Mutating a nanobody against a bacterial DUF2249 protein

Target, a bacterial DUF2249 domain-containing protein: MALRWVESMNEIQLDNRGLHPPEPMIRILEALDNMNGPGKLTAIMERQPRFLFPELETRGLRYTCEPNGEGYLLTVERDA

Starting nanobody (VHH): QVQLVESGGGLVQAGDSLRLSCAASGRTKSRGPTGWFRQALGKEREFVAVILSGGGFRYYTDSVKGRFTISRDNAKNTVYLQMNSLKPEDTAVYYCARSNGQSASPEFSFFENFYWGQGTQVTVSS

Computed backbone of the complex, before any changes:
């Protein structure tokens, strides 16, 4: 009986502190475009990325953006 | 290494159109976003437009929305900026920039990992 390898889901972690618009949004969207299949992206943000949310919704992605210290932690998930 | 060459700049009248081209060449394929930036005399370089590597998402600074359109021709490895209804305020050196394809990382910003062109002058007289 051969063991099956469990494929790991995509996991991407970004630190967008110290970056000026539009770079945080571009980094997030480009990383999501390169995520093949289900997975999770987390990003440390200085501000709520209000212009990003409509695009995430258009892509059918689930997300949360919760306070984390003096900034925010954005989590974006793509389901299987 | 990728080399970027901008073209299509010039002197035009307010209300005119121009199309800028950013042709990429080199042995290594770039898969990153491509953007246009501009720098007016005495000002800092500012973001104008970006098209992501897949070509489905485009984003513009507010002052050019509805007037400028970014597009990509993958067969020619070229990104265009169509500039309509030009205003004197659009006068600047326009630079294209392309990410080197490196994944996002806490240690790097896209601006530090962009290849930049030499710039092309756009001058809009009233």
């Amino acid at each position: 009986m051969a063991l099956r390898w469990v494929e790991s889901m995509n996991e991407i972690q970004l630190d967008n502190r110290g970056l000026h618009p539009p770079e945080p949004m571009i980094r997030i969207l480009e990383a999501l475009d390169n995520m093949n299949g289900p997975g999770k992206l987390t990003a440390i943000m200085e501000r709520q990325p209000r212009f990003l949310f409509p695009e995430l919704e258009t892509r059918g992605l689930r997300y949360t953006c919760e306070p984390n210290g003096e900034g925010y932690l954005l989590t974006v998930e793509r389901d299987a | 290494q990728v080399q970027l060459v901008e073209s299509g700049g010039g002197l035009v009248q307010a209300g005119d159109s121009l199309r800028l081209s950013c042709a990429a060449s080199g042995r290594t394929k770039s898969r990153g976003p491509t953007g246009w930036f501009r720098q007016a005399l005495g000002k800092e370089r500012e973001f104008v437009a970006v098209i992501l590597s897949g070509g489905g998402f485009r984003y513009y600074t507010d002052s050019v929305k509805g007037r400028f359109t970014i597009s990509r021709d993958n067969a020619k490895n070229t990104v265009y900026l169509q500039m309509n209804s030009l205003k004197p305020e659009d006068t600047a050196v326009y630079y294209c920039a392309r990410s080197n394809g490196q994944s996002a990382s806490p240690e790097f910003s896209f601006f530090e990992n962009f290849y930049w062109g030499q710039g092309t002058q756009v001058t809009v007289s009233s």

The site was a mostly helical face of the target, where hydrophobic P22, M25, I26 and L29 lay among charged E23, R27, E30, D33, E55 and R59. Numbering is sequential along each chain, not an antibody scheme. Every structure and verdict here was computed, and no affinity was measured.

Round 1 was L52F/S109W/F110W. In CDR2, L52 rested against target I26 and L29. In CDR3, S109 hydrogen-bonded to target E23, while F110 contacted E23, I26 and R27. The bottom line was poorer predicted binding, so the starting design remained the current lead. No reliable pose emerged, perhaps because three larger side chains crowded the interface.

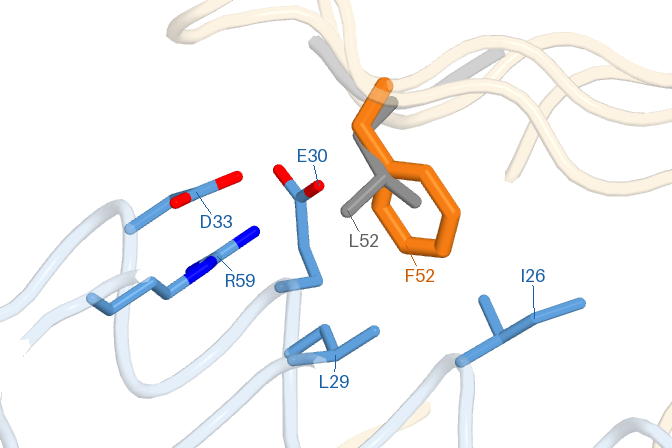
L52F overlaid on the earlier pose near target I26 and L29, with the old side chain gray, the new one orange and target residues blue. Throughout, dashed lines are the polar contacts of just the one model drawn; the discussion ignores those that don't recur across predictions.

Round 2 tried F57V/Y59S in CDR2. F57 lay against target M25, L29 and E55, and Y59 against P22 and M25. The pair was a predicted regression from the current lead. The model could not place it with confidence, and removing both rings probably left too little to cover the hydrophobic patch.

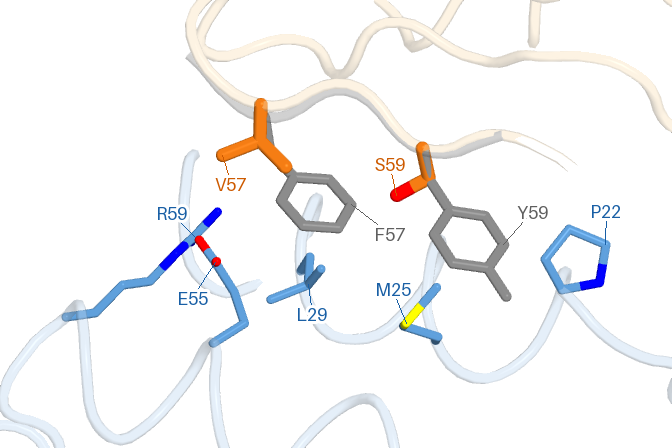
F57V/Y59S overlaid on the earlier pose near target P22, M25 and L29.

Round 3, F57M/F111L, replaced the same CDR2 ring and a CDR3 ring touching target E23. This lowered predicted affinity, again without a dependable pose. Flexible methionine may be a poor substitute for a flat ring, though F111L could have contributed.

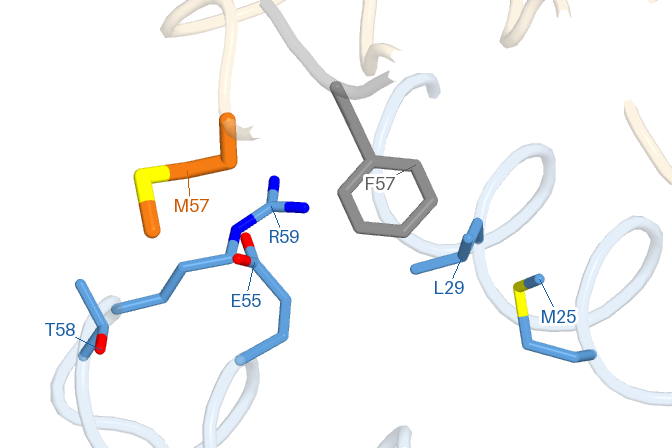
F57M beside target M25, L29 and E55.

Round 4 made L52M/G54I in CDR2, where L52 met target I26 and L29 and G54 had no consistent partner. The pair was expected to improve binding and became the current lead. The nanobody settled differently, with M52 against target L29 and I54 against D33. Binder Y59 reached target P21, and binder S99 gained a hydrogen bond to E30 as S109 lost its bond to E23. Isoleucine plausibly added buried surface that glycine could not supply.

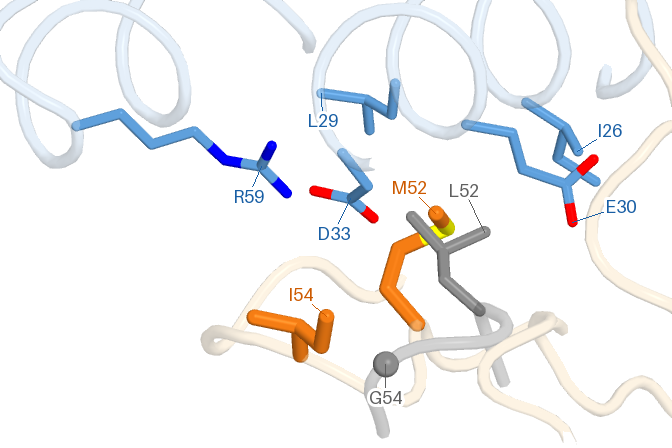
L52M/G54I near target I26, L29 and D33.

Round 5 was G55S/S103D. G55 in CDR2 grazed target E55, while S103 in CDR3 hydrogen-bonded to target R27 and E30. The upshot was much poorer predicted binding, with no trustworthy pose. An aspartate beside E30 could be repelled, and losing glycine may have strained the CDR2 turn.

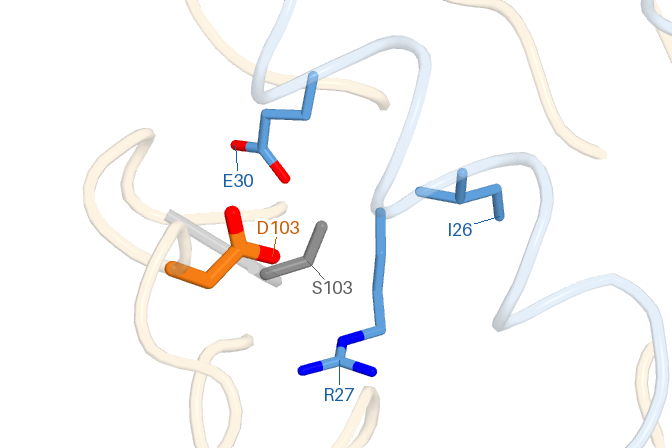
S103D near target R27 and E30.

Round 6 brought S99R/E107S/S109T to CDR3. S99 hydrogen-bonded to target E30, and the other two had no regular contact. This was a predicted improvement on the current lead, and all three were kept. R99 lay against target E30 and formed a salt bridge with it, S107 stayed clear, and T109 brushed E23. Binder M52 also reached E30, and the G56 backbone bonded to target E55. Adding a positive charge and removing a negative one probably suited this acidic surface, although no mutation was tested alone.

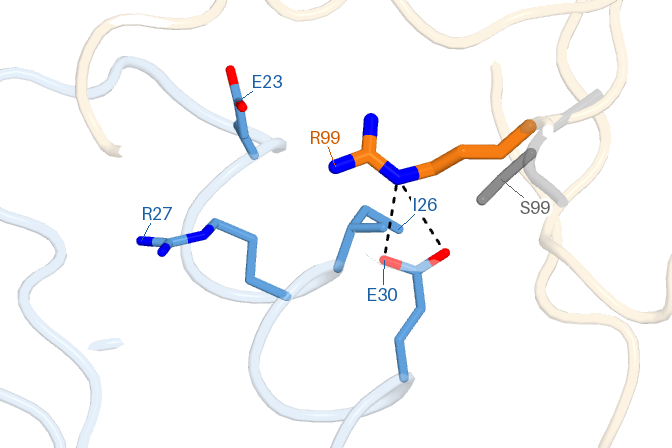
S99R near target I26, R27 and E30.

Round 7 tested G55L/F57L/S105A. Binder G55 and S105 only skimmed target E55 and R27, respectively. F57 covered target M25, L29, F51 and E55, and its backbone bonded to E55. The set sharply lowered predicted affinity and gave no credible pose. Losing the ring while filling the glycine position may have disrupted CDR2's fit.

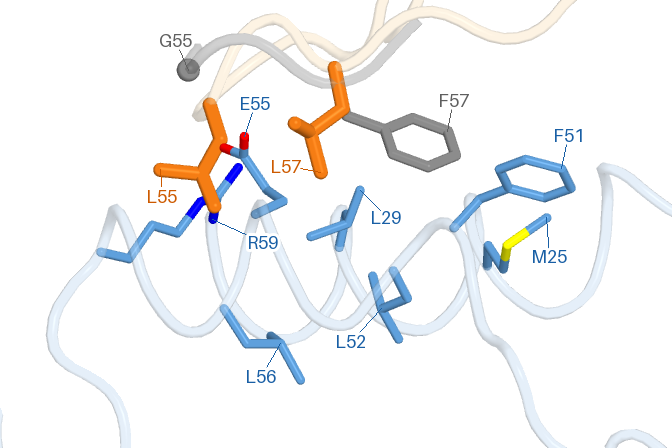
F57L/G55L overlaid on the earlier pose near target M25, L29, F51 and E55.

Round 8 paired P33K with F110W. P33 in CDR1 sat against target I26 and E30, and F110 against P22 and E23. The pair was expected to weaken binding greatly. Yet both kept their partners, K33 added a salt bridge to target E30, and W110 reached I26. The cost may have been in CDR2, where M52 left target E30 and I54 left D33. With binder R99 already paired to E30, a second cation perhaps offered little.

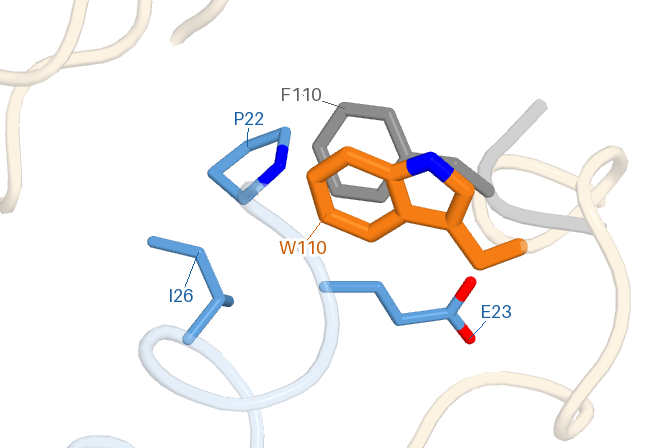
F110W beside target P22, E23 and I26.

Round 9 was G55S/P106I. G55 lightly touched target E55, and P106 in CDR3 lightly touched D15 and R27. The net result was poorer predicted binding. The binder moved, I106 found no partner, and S55 hydrogen-bonded to target D33 and R59. However, backbone bonds from binder I54 to target R59, and from G56 and F57 to target E55, disappeared. Glycine may have allowed the loop shape that those bonds needed.

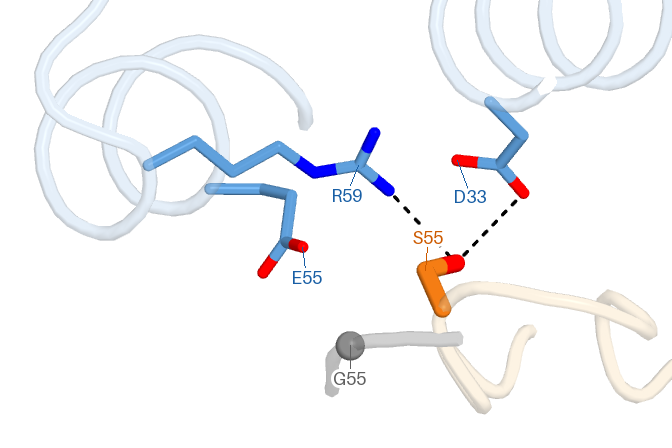
G55S near target D33, E55 and R59.

Round 10 made A104S/F114L in CDR3. A104 grazed target R27, and F114 had no lasting contact. The variant was a predicted step up and became the current lead. Neither new residue engaged the target, and binder F110 lost its contact with E23, so the contacts did not explain the gain.

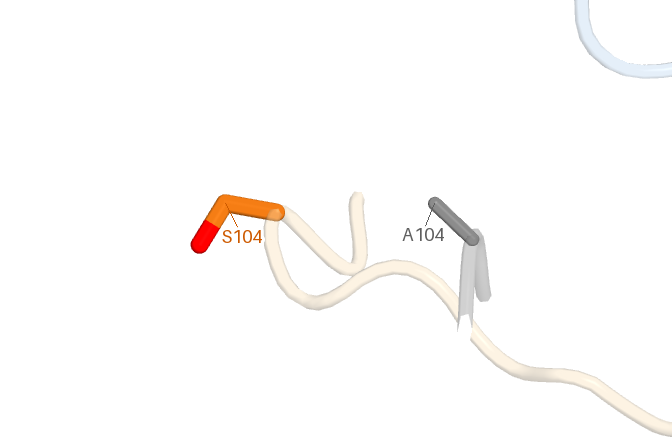
A104S with the old binder overlaid on the new pose and no target residue close enough to draw.

Round 11 tried I54H/G55L/F111L. I54 rested on target D33 with its backbone bonded to R59, G55 skimmed target E55 and R59, and F111 met E23. This cut predicted affinity severely. H54 hydrogen-bonded to target D33, L55 contacted L29, D33 and R59, L111 only brushed E23, and binder P106 reached L14. But binder F57 left target F51, and the G56 and F57 backbone bonds to E55 vanished, again suggesting that new contacts could not pay for a distorted turn.

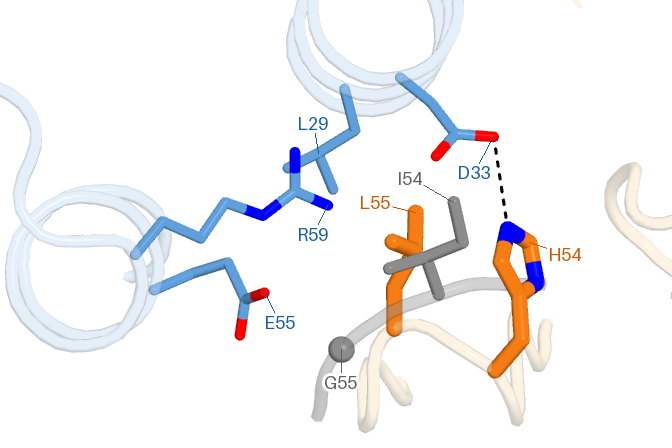
G55L/I54H near target L29, D33, E55 and R59.

Round 12 was G55K/F57L/Y59L. G55 sat at the edge of target E55 and R59, while the two rings together covered target P21, P22, M25, L29, F51 and E55. The set was expected to weaken binding greatly. In a displaced pose, K55 lay against target R59, L57 retained L29 and E55, and L59 kept only M25. Binder P33 lost target I26 and E30, and I54 lost its backbone bond. The leucines were probably too small, and lysine beside arginine may have added repulsion.

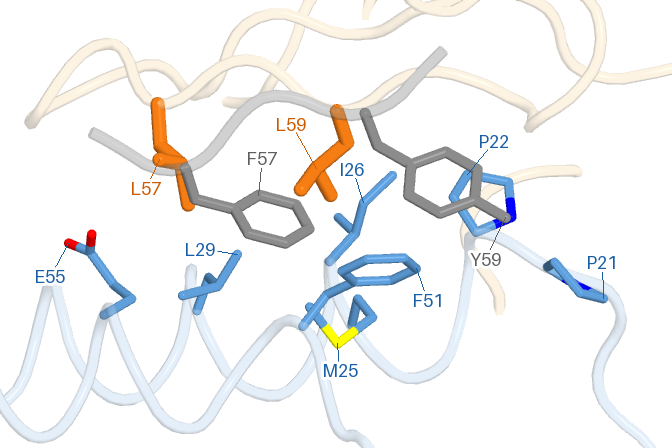
F57L/Y59L near target P22, M25, L29 and F51.

Round 13 combined G32L in CDR1 with F108N in CDR3. G32 had slight contact with target E30, and F108 with E23 and R27. It came down to far poorer predicted binding. L32 had no partner, while N108 made a backbone bond to target R27. Binder P33 came off target I26 and E30, and G56 lost its bond to E55. Leucine may have reshaped CDR1 next to the proline, though losing the ring could also have mattered.

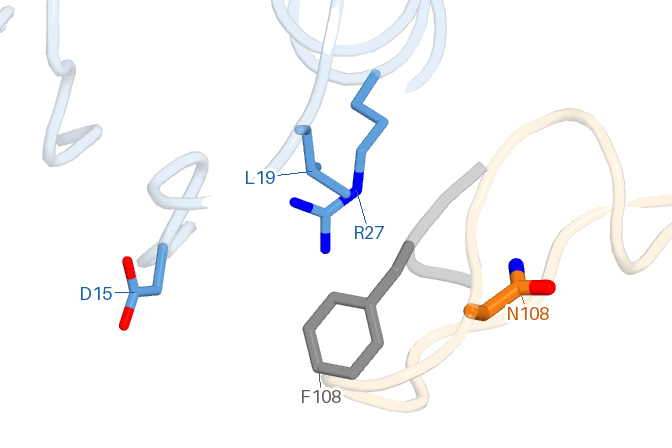
F108N near target D15, L19 and R27.

Round 14 tested Y59W/P106H/F111L. Y59 covered target P21, P22, M25 and F51, P106 had no stable contact, and F111 met target E23. This was a predicted advance on the current lead, and all three carried forward. W59 kept the same partners, H106 brushed target R27 and E30, and L111 stood free. Binder R31 gained a backbone bond to target N34, while F57 gave up F51. The broader indole plausibly covered the hydrophobic patch better, though the credit could not be divided.

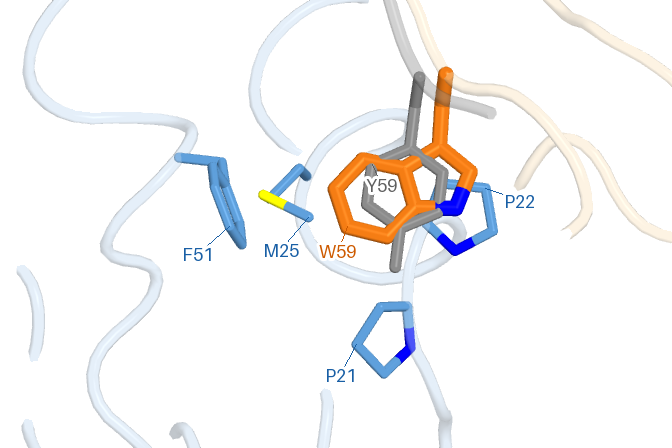
Y59W against target P21, P22, M25 and F51.

Round 15 was I54V/S103H/H106W. I54 contacted target D33 and R59, S103 no longer had a partner, and H106 skimmed target R27 and E30. The set lowered predicted affinity. V54 kept only glancing contacts, H103 made none, and W106 merely grazed target E23, I26, R27 and E30. Binder R31 also lost its packing against target D33 and its bond to N34. Valine may have been too short to support this edge.

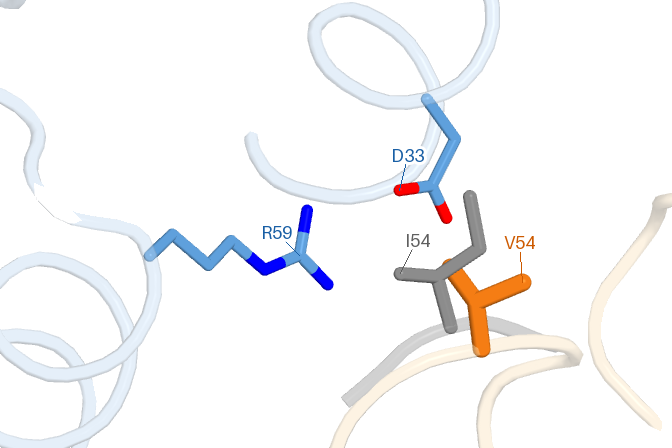
I54V near target D33 and R59.

Round 16 made R31W/S105D/T109S. R31 in CDR1 lay against target D33, hydrogen-bonding to its backbone and to N34. Binder S105 brushed target R27, and T109 brushed E23. The set was expected to weaken binding. W31 and D105 made no sustained contact, while S109 behaved like the threonine. The likeliest cost was losing arginine's reach and hydrogen bonds.

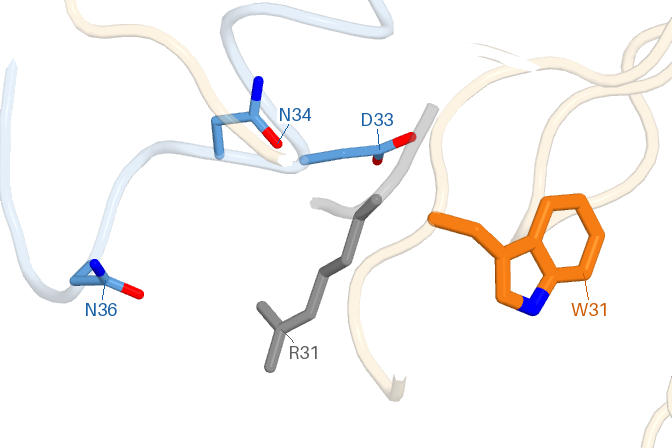
R31W near target D33, N34 and N36.

Round 17 tried R31Y/V50M/I54D. R31 held target D33 and N34, V50 in CDR2 met I26, and I54 contacted D33 and R59. The verdict was far poorer predicted binding, without a convincing pose. Removing a positive charge and adding a negative one beside target D33 was probably unfavorable, and methionine may have crowded I26.

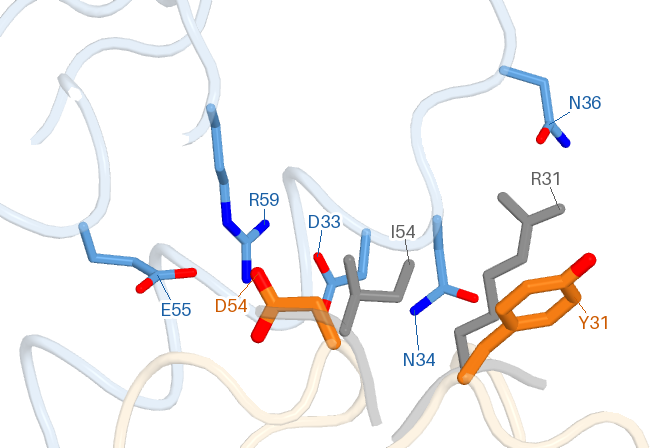
R31Y/I54D overlaid on the earlier pose near target D33, N34 and R59.

The best design overall came from round 14 and carried L52M/G54I/Y59W/S99R/A104S/P106H/E107S/S109T/F111L/F114L. It had a confidently modelled interface and was predicted to bind far better than the starting nanobody.

Final sequence: QVQLVESGGGLVQAGDSLRLSCAASGRTKSRGPTGWFRQALGKEREFVAVIMSIGGFRWYTDSVKGRFTISRDNAKNTVYLQMNSLKPEDTAVYYCARRNGQSSSHSFTFLENLYWGQGTQVTVSS

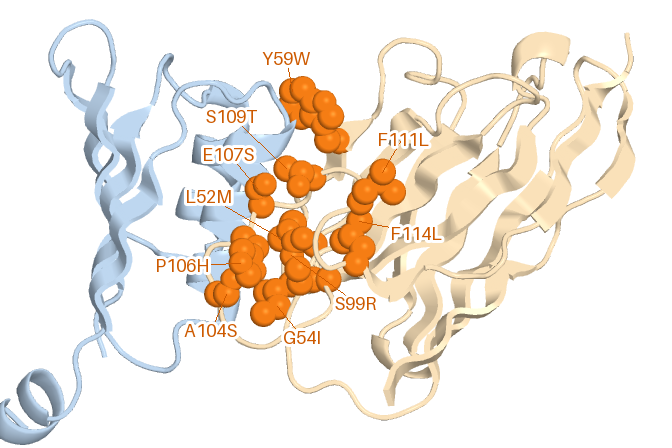
The final complex, with the target pale blue, the binder pale orange and side chains that differ from the start as orange spheres.

For this target, the predictions favored broad hydrophobic coverage, mostly from CDR2. Binder positions 57 and 59 did best as aromatics, with F57 over target M25, L29 and E55 and W59 over P21, P22, M25 and F51. Framework F47 met target P22, while binder P33, V50, M52 and F108 gathered around I26. At the rim, the favored binder residues were R99 for a salt bridge to target E30, R31 for hydrogen bonds to D33 and N34, I54 against D33, and S107 against R27. Glycine at binder 55 appeared to preserve the turn whose backbone bonded to target E55 and R59.

The predictions disfavored variants that replaced binder F57, G55 or R31, shrank position 59, put tryptophan at 110, disturbed G32 or P33, or placed an acid near target E30 or D33. Since mutations always came in groups, these are inferences, but extra side-chain contacts repeatedly failed to help when they came with the loss of CDR2's existing grip.